Nanobody edits against a Thalictrum thalictroides Myb/SANT-like domain-containing protein

Target sequence, possibly one domain of the protein: MSQRGTGFRPLEDQLLCEAYVLHSTDVVVGAYQKNDDMWKKIQTTFNHEAVDKNNLDHRTIKSLECRWDKISPAV

Starting nanobody: QVQLVESGGGLVQPGGSLRLSCAASRSVSDFILMGWYRQAPGKERESVASHLPDDRKFYADSVKGRFTISRDNAKNTVYLQMNSLKPEDTAVYYCTTLDRKTRKVSWGQGTQVTVSS

Here is the predicted structure of the unmutated complex.
């Protein structure tokens, strides 16, 4: 069977949650944090862990944002 | 919205052990993630260990093999067993949660861990 191109593996969902917690807006000056700046930091942290440490594929900011909107609560 | 109460920090010699506890005011099933983060003076916060509902766990490279995260669902409590402590582990340790429904991140007040000879 061909690969499901954009599917996130369980490890990737974990890494995204970790990066989100680390860089969430409550750690920036006031309520003025730019969404793009936060997601750049999330991407950098995510790809460092996923690509450099776990031999996974690089994910774009768009891919991470899309997955974040779709992450299901734990069953 | 959620109260997180950390305990178990303190002063310990290198090579020693401590166990941190974090009691949440809501069911562990409410969270995508319960975890521990730390911040040393002059450094950025960093992830230490995290627990996901499907029993997946994450450990920072610097603590693998030395720290163990666990969870007692009946008490809505997550633990961090810290063994073979090093001076580099000195930091304020924060319990964190990521809410399943709202996606809001909550942080506890922090508990100081100091590893000094």

The site centers on a target helix bearing Q14, C17, E18, Y20 and V21, and extends to a second stretch from W68 to P73. Numbering is sequential along each chain, with no antibody scheme. All structures and binding effects here are computed, not measured. Edits are always in the nanobody, and the residues they contact are the target's. Each variant is built on and compared with the template, the best design so far.

The first variant changes T to I at position 96 and L to Y at position 98, both in CDR3. T96 grazes V21, while L98 rests against C17, V21 and W68. The pair is predicted to be harmful. No reliable pose emerges; tyrosine may be too bulky for the leucine's hydrophobic niche.

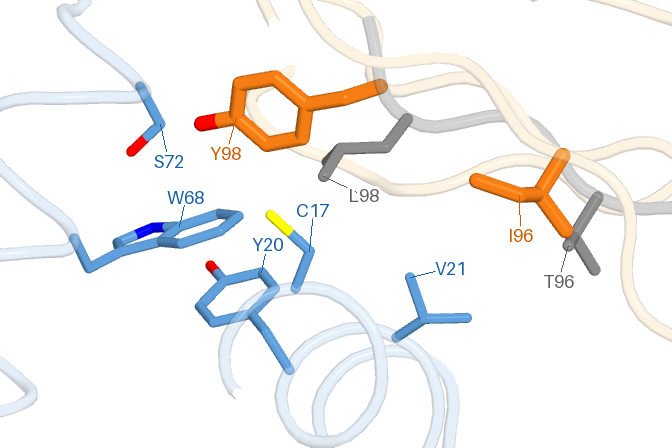
L to Y at position 98 and T to I at position 96 near target C17, V21 and W68, with old side chains gray, new ones orange and target residues blue. The close-ups each come from a single predicted structure, whose polar contacts are dashed; the text goes by what most predictions agree on, which may be fewer bonds.

Next come I to K at position 32 in CDR1 and V to D at position 105 in CDR3. I32 brushes C17 and I71, and V105 lies against Y20 and V21. This variant ranks far lower. Its placement is uncertain, plausibly because both edits bring charge to nonpolar surface.

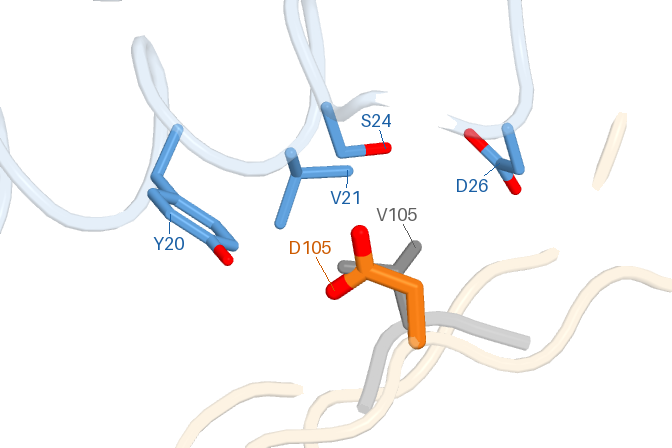
V to D at position 105 near target Y20 and V21, overlaid on the template's pose.

Another variant combines R to F at position 56 in CDR2, R to Y at position 100 in CDR3 and V to G at position 105. R56 hydrogen-bonds to the P10 backbone, R100 leans on P73, and V105 covers Y20 and V21. The set is expected to hurt badly. It has no dependable pose. Glycine leaves nothing to cover that hydrophobic patch, though the other edits may share the blame.

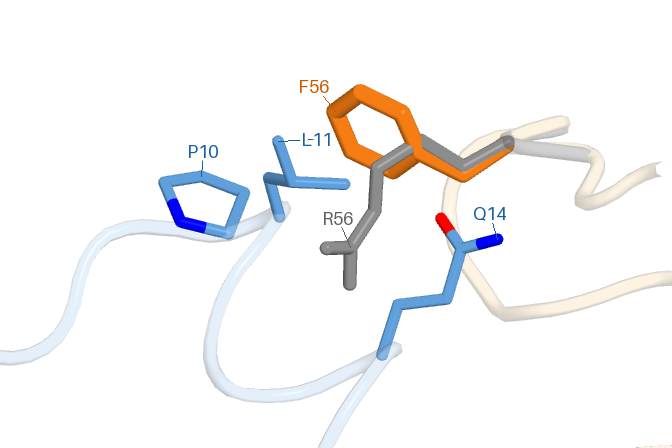
R to F at position 56 near target P10, L11 and Q14, overlaid on the template's pose.

R to K at position 100 alone alters the residue against P73. It is predicted to be harmless, with no gain, so the template stays. Lysine keeps that contact, although the nanobody's R56 and R103 lose backbone hydrogen bonds to P10 and W68. Either long, positive side chain seems to serve.

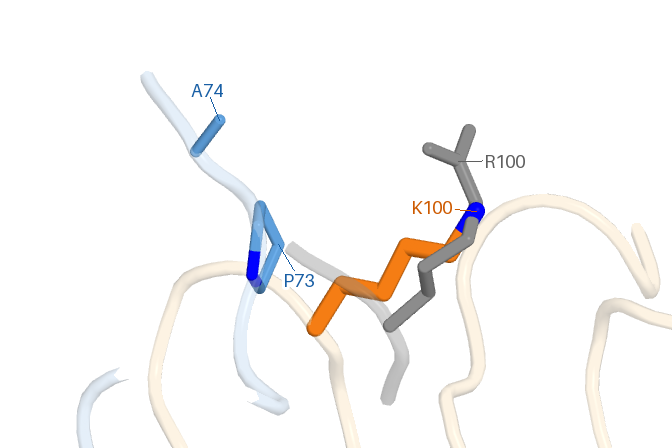
R to K at position 100 beside target P73 and A74.

R to N at position 56 replaces the arginine bonded to the P10 backbone. The edit is expected to help, and the variant becomes the template. Asparagine settles against Q14 instead, suggesting that a compact polar residue suits this end of the helix.

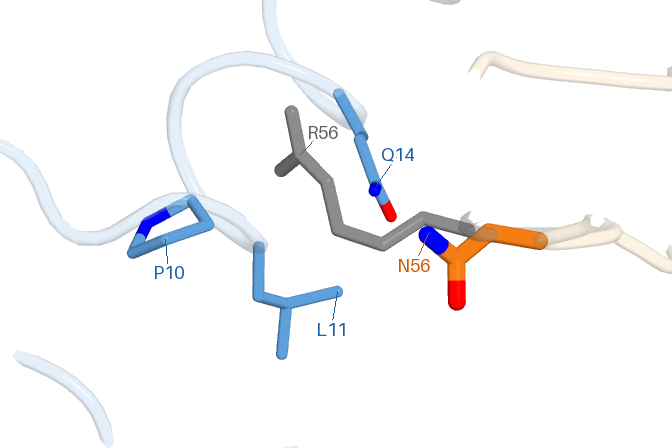
R to N at position 56 beside target P10, L11 and Q14.

N to L at position 56, L to D at position 98 and R to F at position 103 in CDR3 come together. N56 touches Q14, and L98 sits against C17, V21 and W68. R103 lies along W68 and I71 and hydrogen-bonds to their backbone. The result ranks much lower, without a trustworthy pose. Burying aspartate is probably costly, and phenylalanine's ring cannot supply arginine's hydrogen bonds.

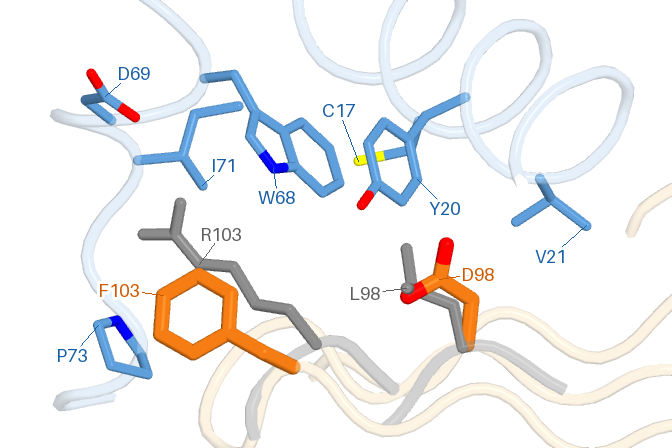
R to F at position 103 and L to D at position 98 near target C17, V21, W68 and I71, overlaid on the template's pose.

The next variant has N to S at position 56, R to K at position 100 and R to T at position 103. In the template, N56 meets Q14, R100 bonds to the P73 backbone, and R103 to that of W68 and I71. These edits are predicted to be harmful. S56 finds no lasting partner, K100 only skims P73, and T103 touches W68 and S72 without the hydrogen bonds. Since K100 alone makes little difference, the shorter residues at 56 and 103 are likelier causes.

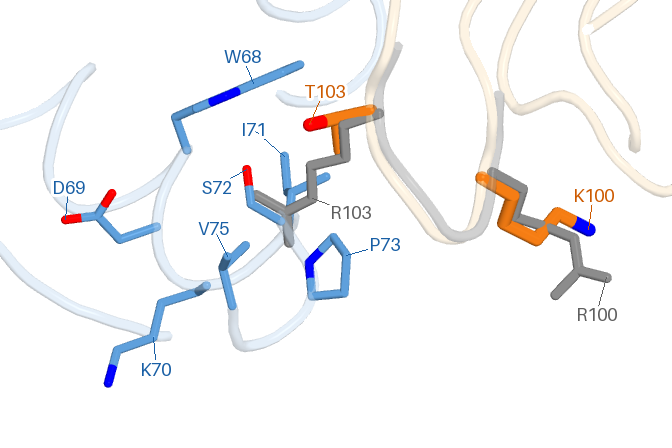
R to T at position 103 and R to K at position 100 beside target W68, I71, S72 and P73.

F to Y at position 58 in CDR2 is paired with T to Y at position 96. F58 contacts L15, E18 and E49, and T96 contacts V21. The pair is expected to hurt considerably. Y58 lies against Q14 and E18, while Y96 keeps V21 and hydrogen-bonds to E18, a bond the nanobody's Y37 loses. Crowding around E18 is possible, but the contacts do not explain so large a drop.

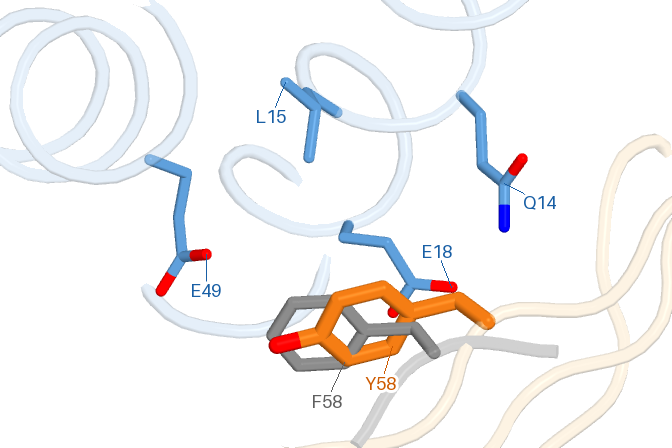
F to Y at position 58 beside target Q14, L15, E18 and E49.

R to I at position 100 changes only the residue bonded to the P73 backbone. The variant ranks lower. Isoleucine just reaches V75, and the nanobody's N56 slips off Q14. Unlike arginine or lysine, this branched, uncharged side chain seems unable to stay with P73.

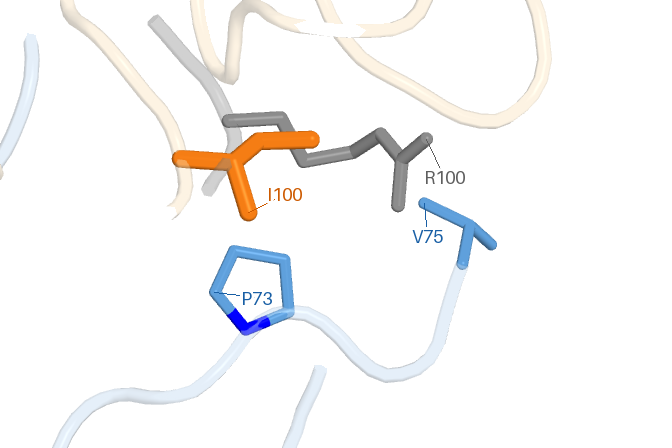
R to I at position 100 beside target P73 and V75.

L to N at position 33 in CDR1 comes with N to S at position 56 and K to V at position 101 in CDR3. L33 covers E18 and V21, N56 touches Q14, and K101 has no regular partner. The combination is predicted to be very harmful. No clear pose results, perhaps because asparagine replaces a hydrophobic contact on the central helix.

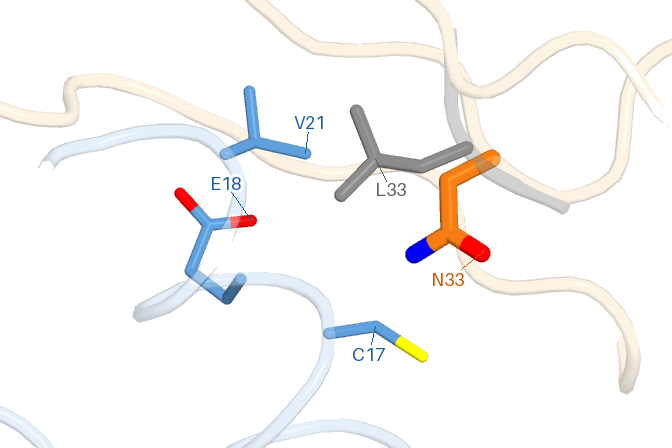
L to N at position 33 near target C17, E18 and V21, overlaid on the template's pose.

L to Y at position 52 in CDR2 and V to F at position 105 alter the contacts with Q14 and with Y20 and V21, respectively. This design ranks far lower and cannot be placed reliably. One or both rings may fit poorly against the helix.

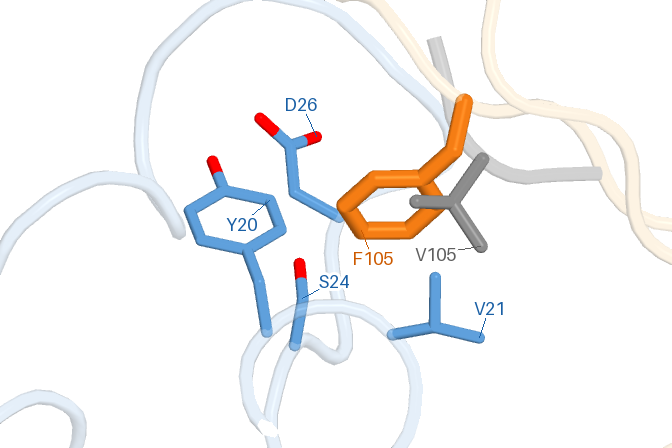
V to F at position 105 near target Y20, V21 and S24.

L to Y at position 52 returns alongside S to K at position 50, also in CDR2. L52 rests on Q14, and S50 hydrogen-bonds to E18. The edits are expected to hurt severely, and the pose is again unresolved. Lysine complements E18 in charge but may not fit in serine's space; the tyrosine is also suspect.

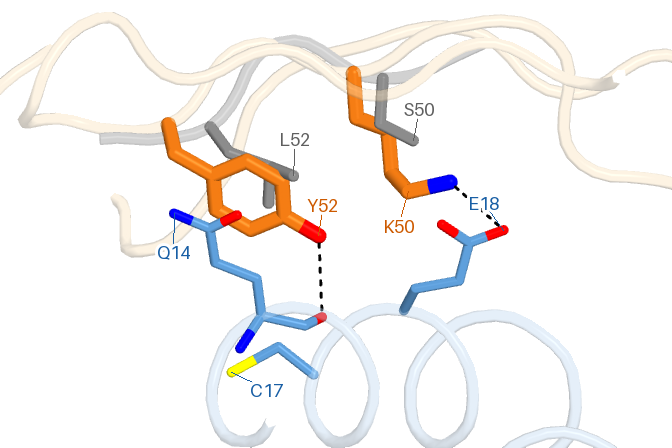
L to Y at position 52 and S to K at position 50 near target Q14, C17 and E18.

S to P at position 50 and L to V at position 98 replace the serine bonded to E18 and the leucine against C17, V21 and W68. The variant ranks lower. P50 touches Q14, V98 only grazes V21 and W68, and the nanobody's Y37 and R45 lose hydrogen bonds to E18 and T25. Proline lacks serine's hydroxyl, and valine is probably too short for the niche.

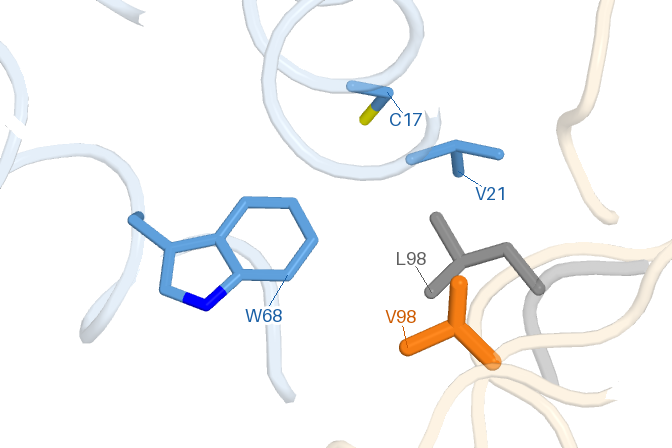
L to V at position 98 beside target C17, V21 and W68.

L to F at position 52 accompanies K to R at position 101. L52 touches Q14, whereas K101 has no consistent contact. The pair is predicted to be helpful, and both edits enter the template. F52 spans Q14 and C17, and R101 reaches V75. The nanobody's I32 and L98 pick up S72 and Y20, while its R45 and N56 lose T25 and Q14. Broader packing may explain the gain, but neither edit is tested alone.

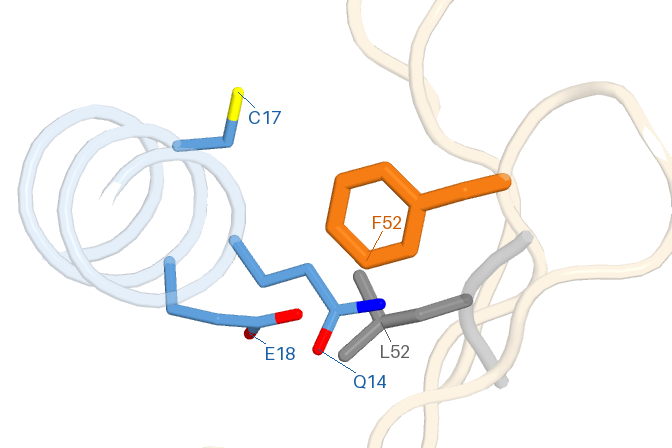
L to F at position 52 beside target Q14, C17 and E18.

Then come D to G at position 54 in CDR2, F to L at position 58 and R to K at position 103. D54 has no stable contact, and F58 lies against L15 and E18. R103 touches W68 and S72, bonds to the D69 and S72 backbone, and forms a salt bridge with D69. This variant ranks higher and becomes the template. G54 stays clear of the target, L58 fits against L11, Q14 and E18, and K103 bonds to the backbone of W68, D69 and I71. Lysine's charged tip may suit the carbonyls at this helix end, though credit cannot be divided. The gain comes despite losing the salt bridge and hydrogen bonds from the nanobody's Y37 and S47 to E18.

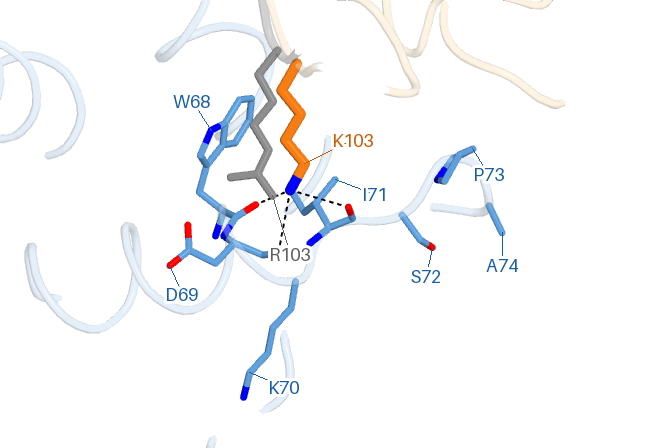
R to K at position 103 beside target W68, D69 and I71.

L to F at position 58 is combined with L to G at position 98. L58 contacts L11, Q14 and E18, and L98 contacts C17 and W68. The change is predicted to be strongly harmful, leaving no credible pose. Earlier templates accommodate F58, so emptying the niche at 98 is the likelier cause.

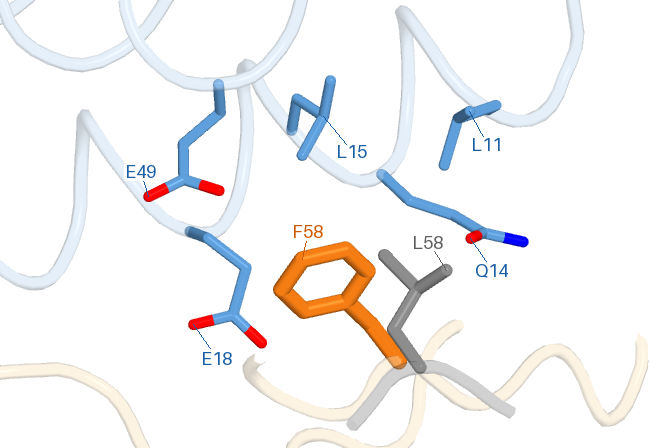
L to F at position 58 near target L11, Q14, L15 and E18.

F to P at position 52 replaces the ring lying against Q14. It is expected to hurt, and the template stands. Proline still touches Q14, and the nanobody's L33, S50 and N56 gain contacts there, so contacts alone do not explain the decline. Proline may distort CDR2 or cover less surface.

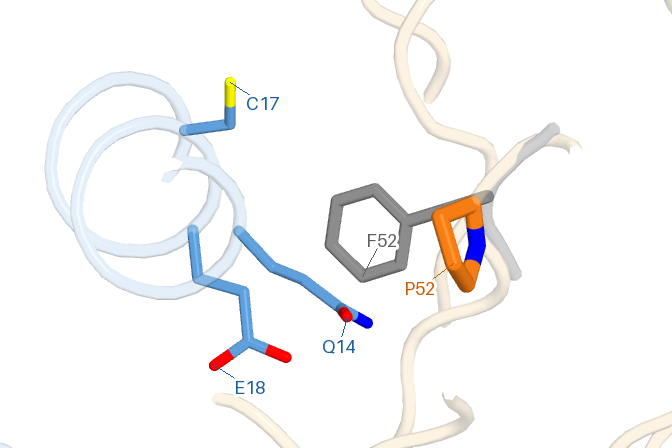
F to P at position 52 beside target Q14, C17 and E18.

The best design carries F52, G54, N56, L58, R101 and K103. It ranks far higher than the start, with a confidently predicted interface.

Final sequence: QVQLVESGGGLVQPGGSLRLSCAASRSVSDFILMGWYRQAPGKERESVASHFPGDNKLYADSVKGRFTISRDNAKNTVYLQMNSLKPEDTAVYYCTTLDRRTKKVSWGQGTQVTVSS

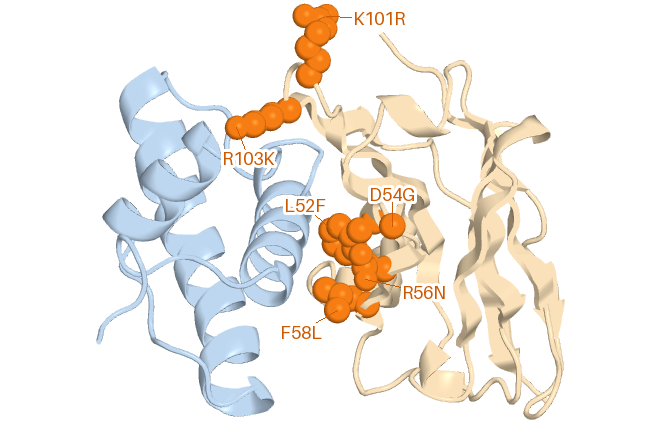
The final complex, with the target pale blue, the nanobody pale orange and side chains that differ from the start as orange spheres.

The predictions favor a hydrophobic core of nanobody L33, L98 and V105 over target C17, Y20, V21 and W68, supported by T96 and W107. On the nanobody, they also favor F52 and L58 along Q14, a small hydrogen-bonding S50 at E18, asparagine over arginine at 56, and long, positive side chains at 100 and 103 facing the W68 to P73 stretch. Its framework residues Y37, R45 and D61 add polar links to the E18 backbone, T25 and K53.

The predictions disfavor polar or charged residues in that core, larger or smaller replacements at 98 and 105, tyrosine or proline at 52, and isoleucine at 100. Only proline at 52 and isoleucine at 100 are tested singly; the other warnings are inferred from combined edits.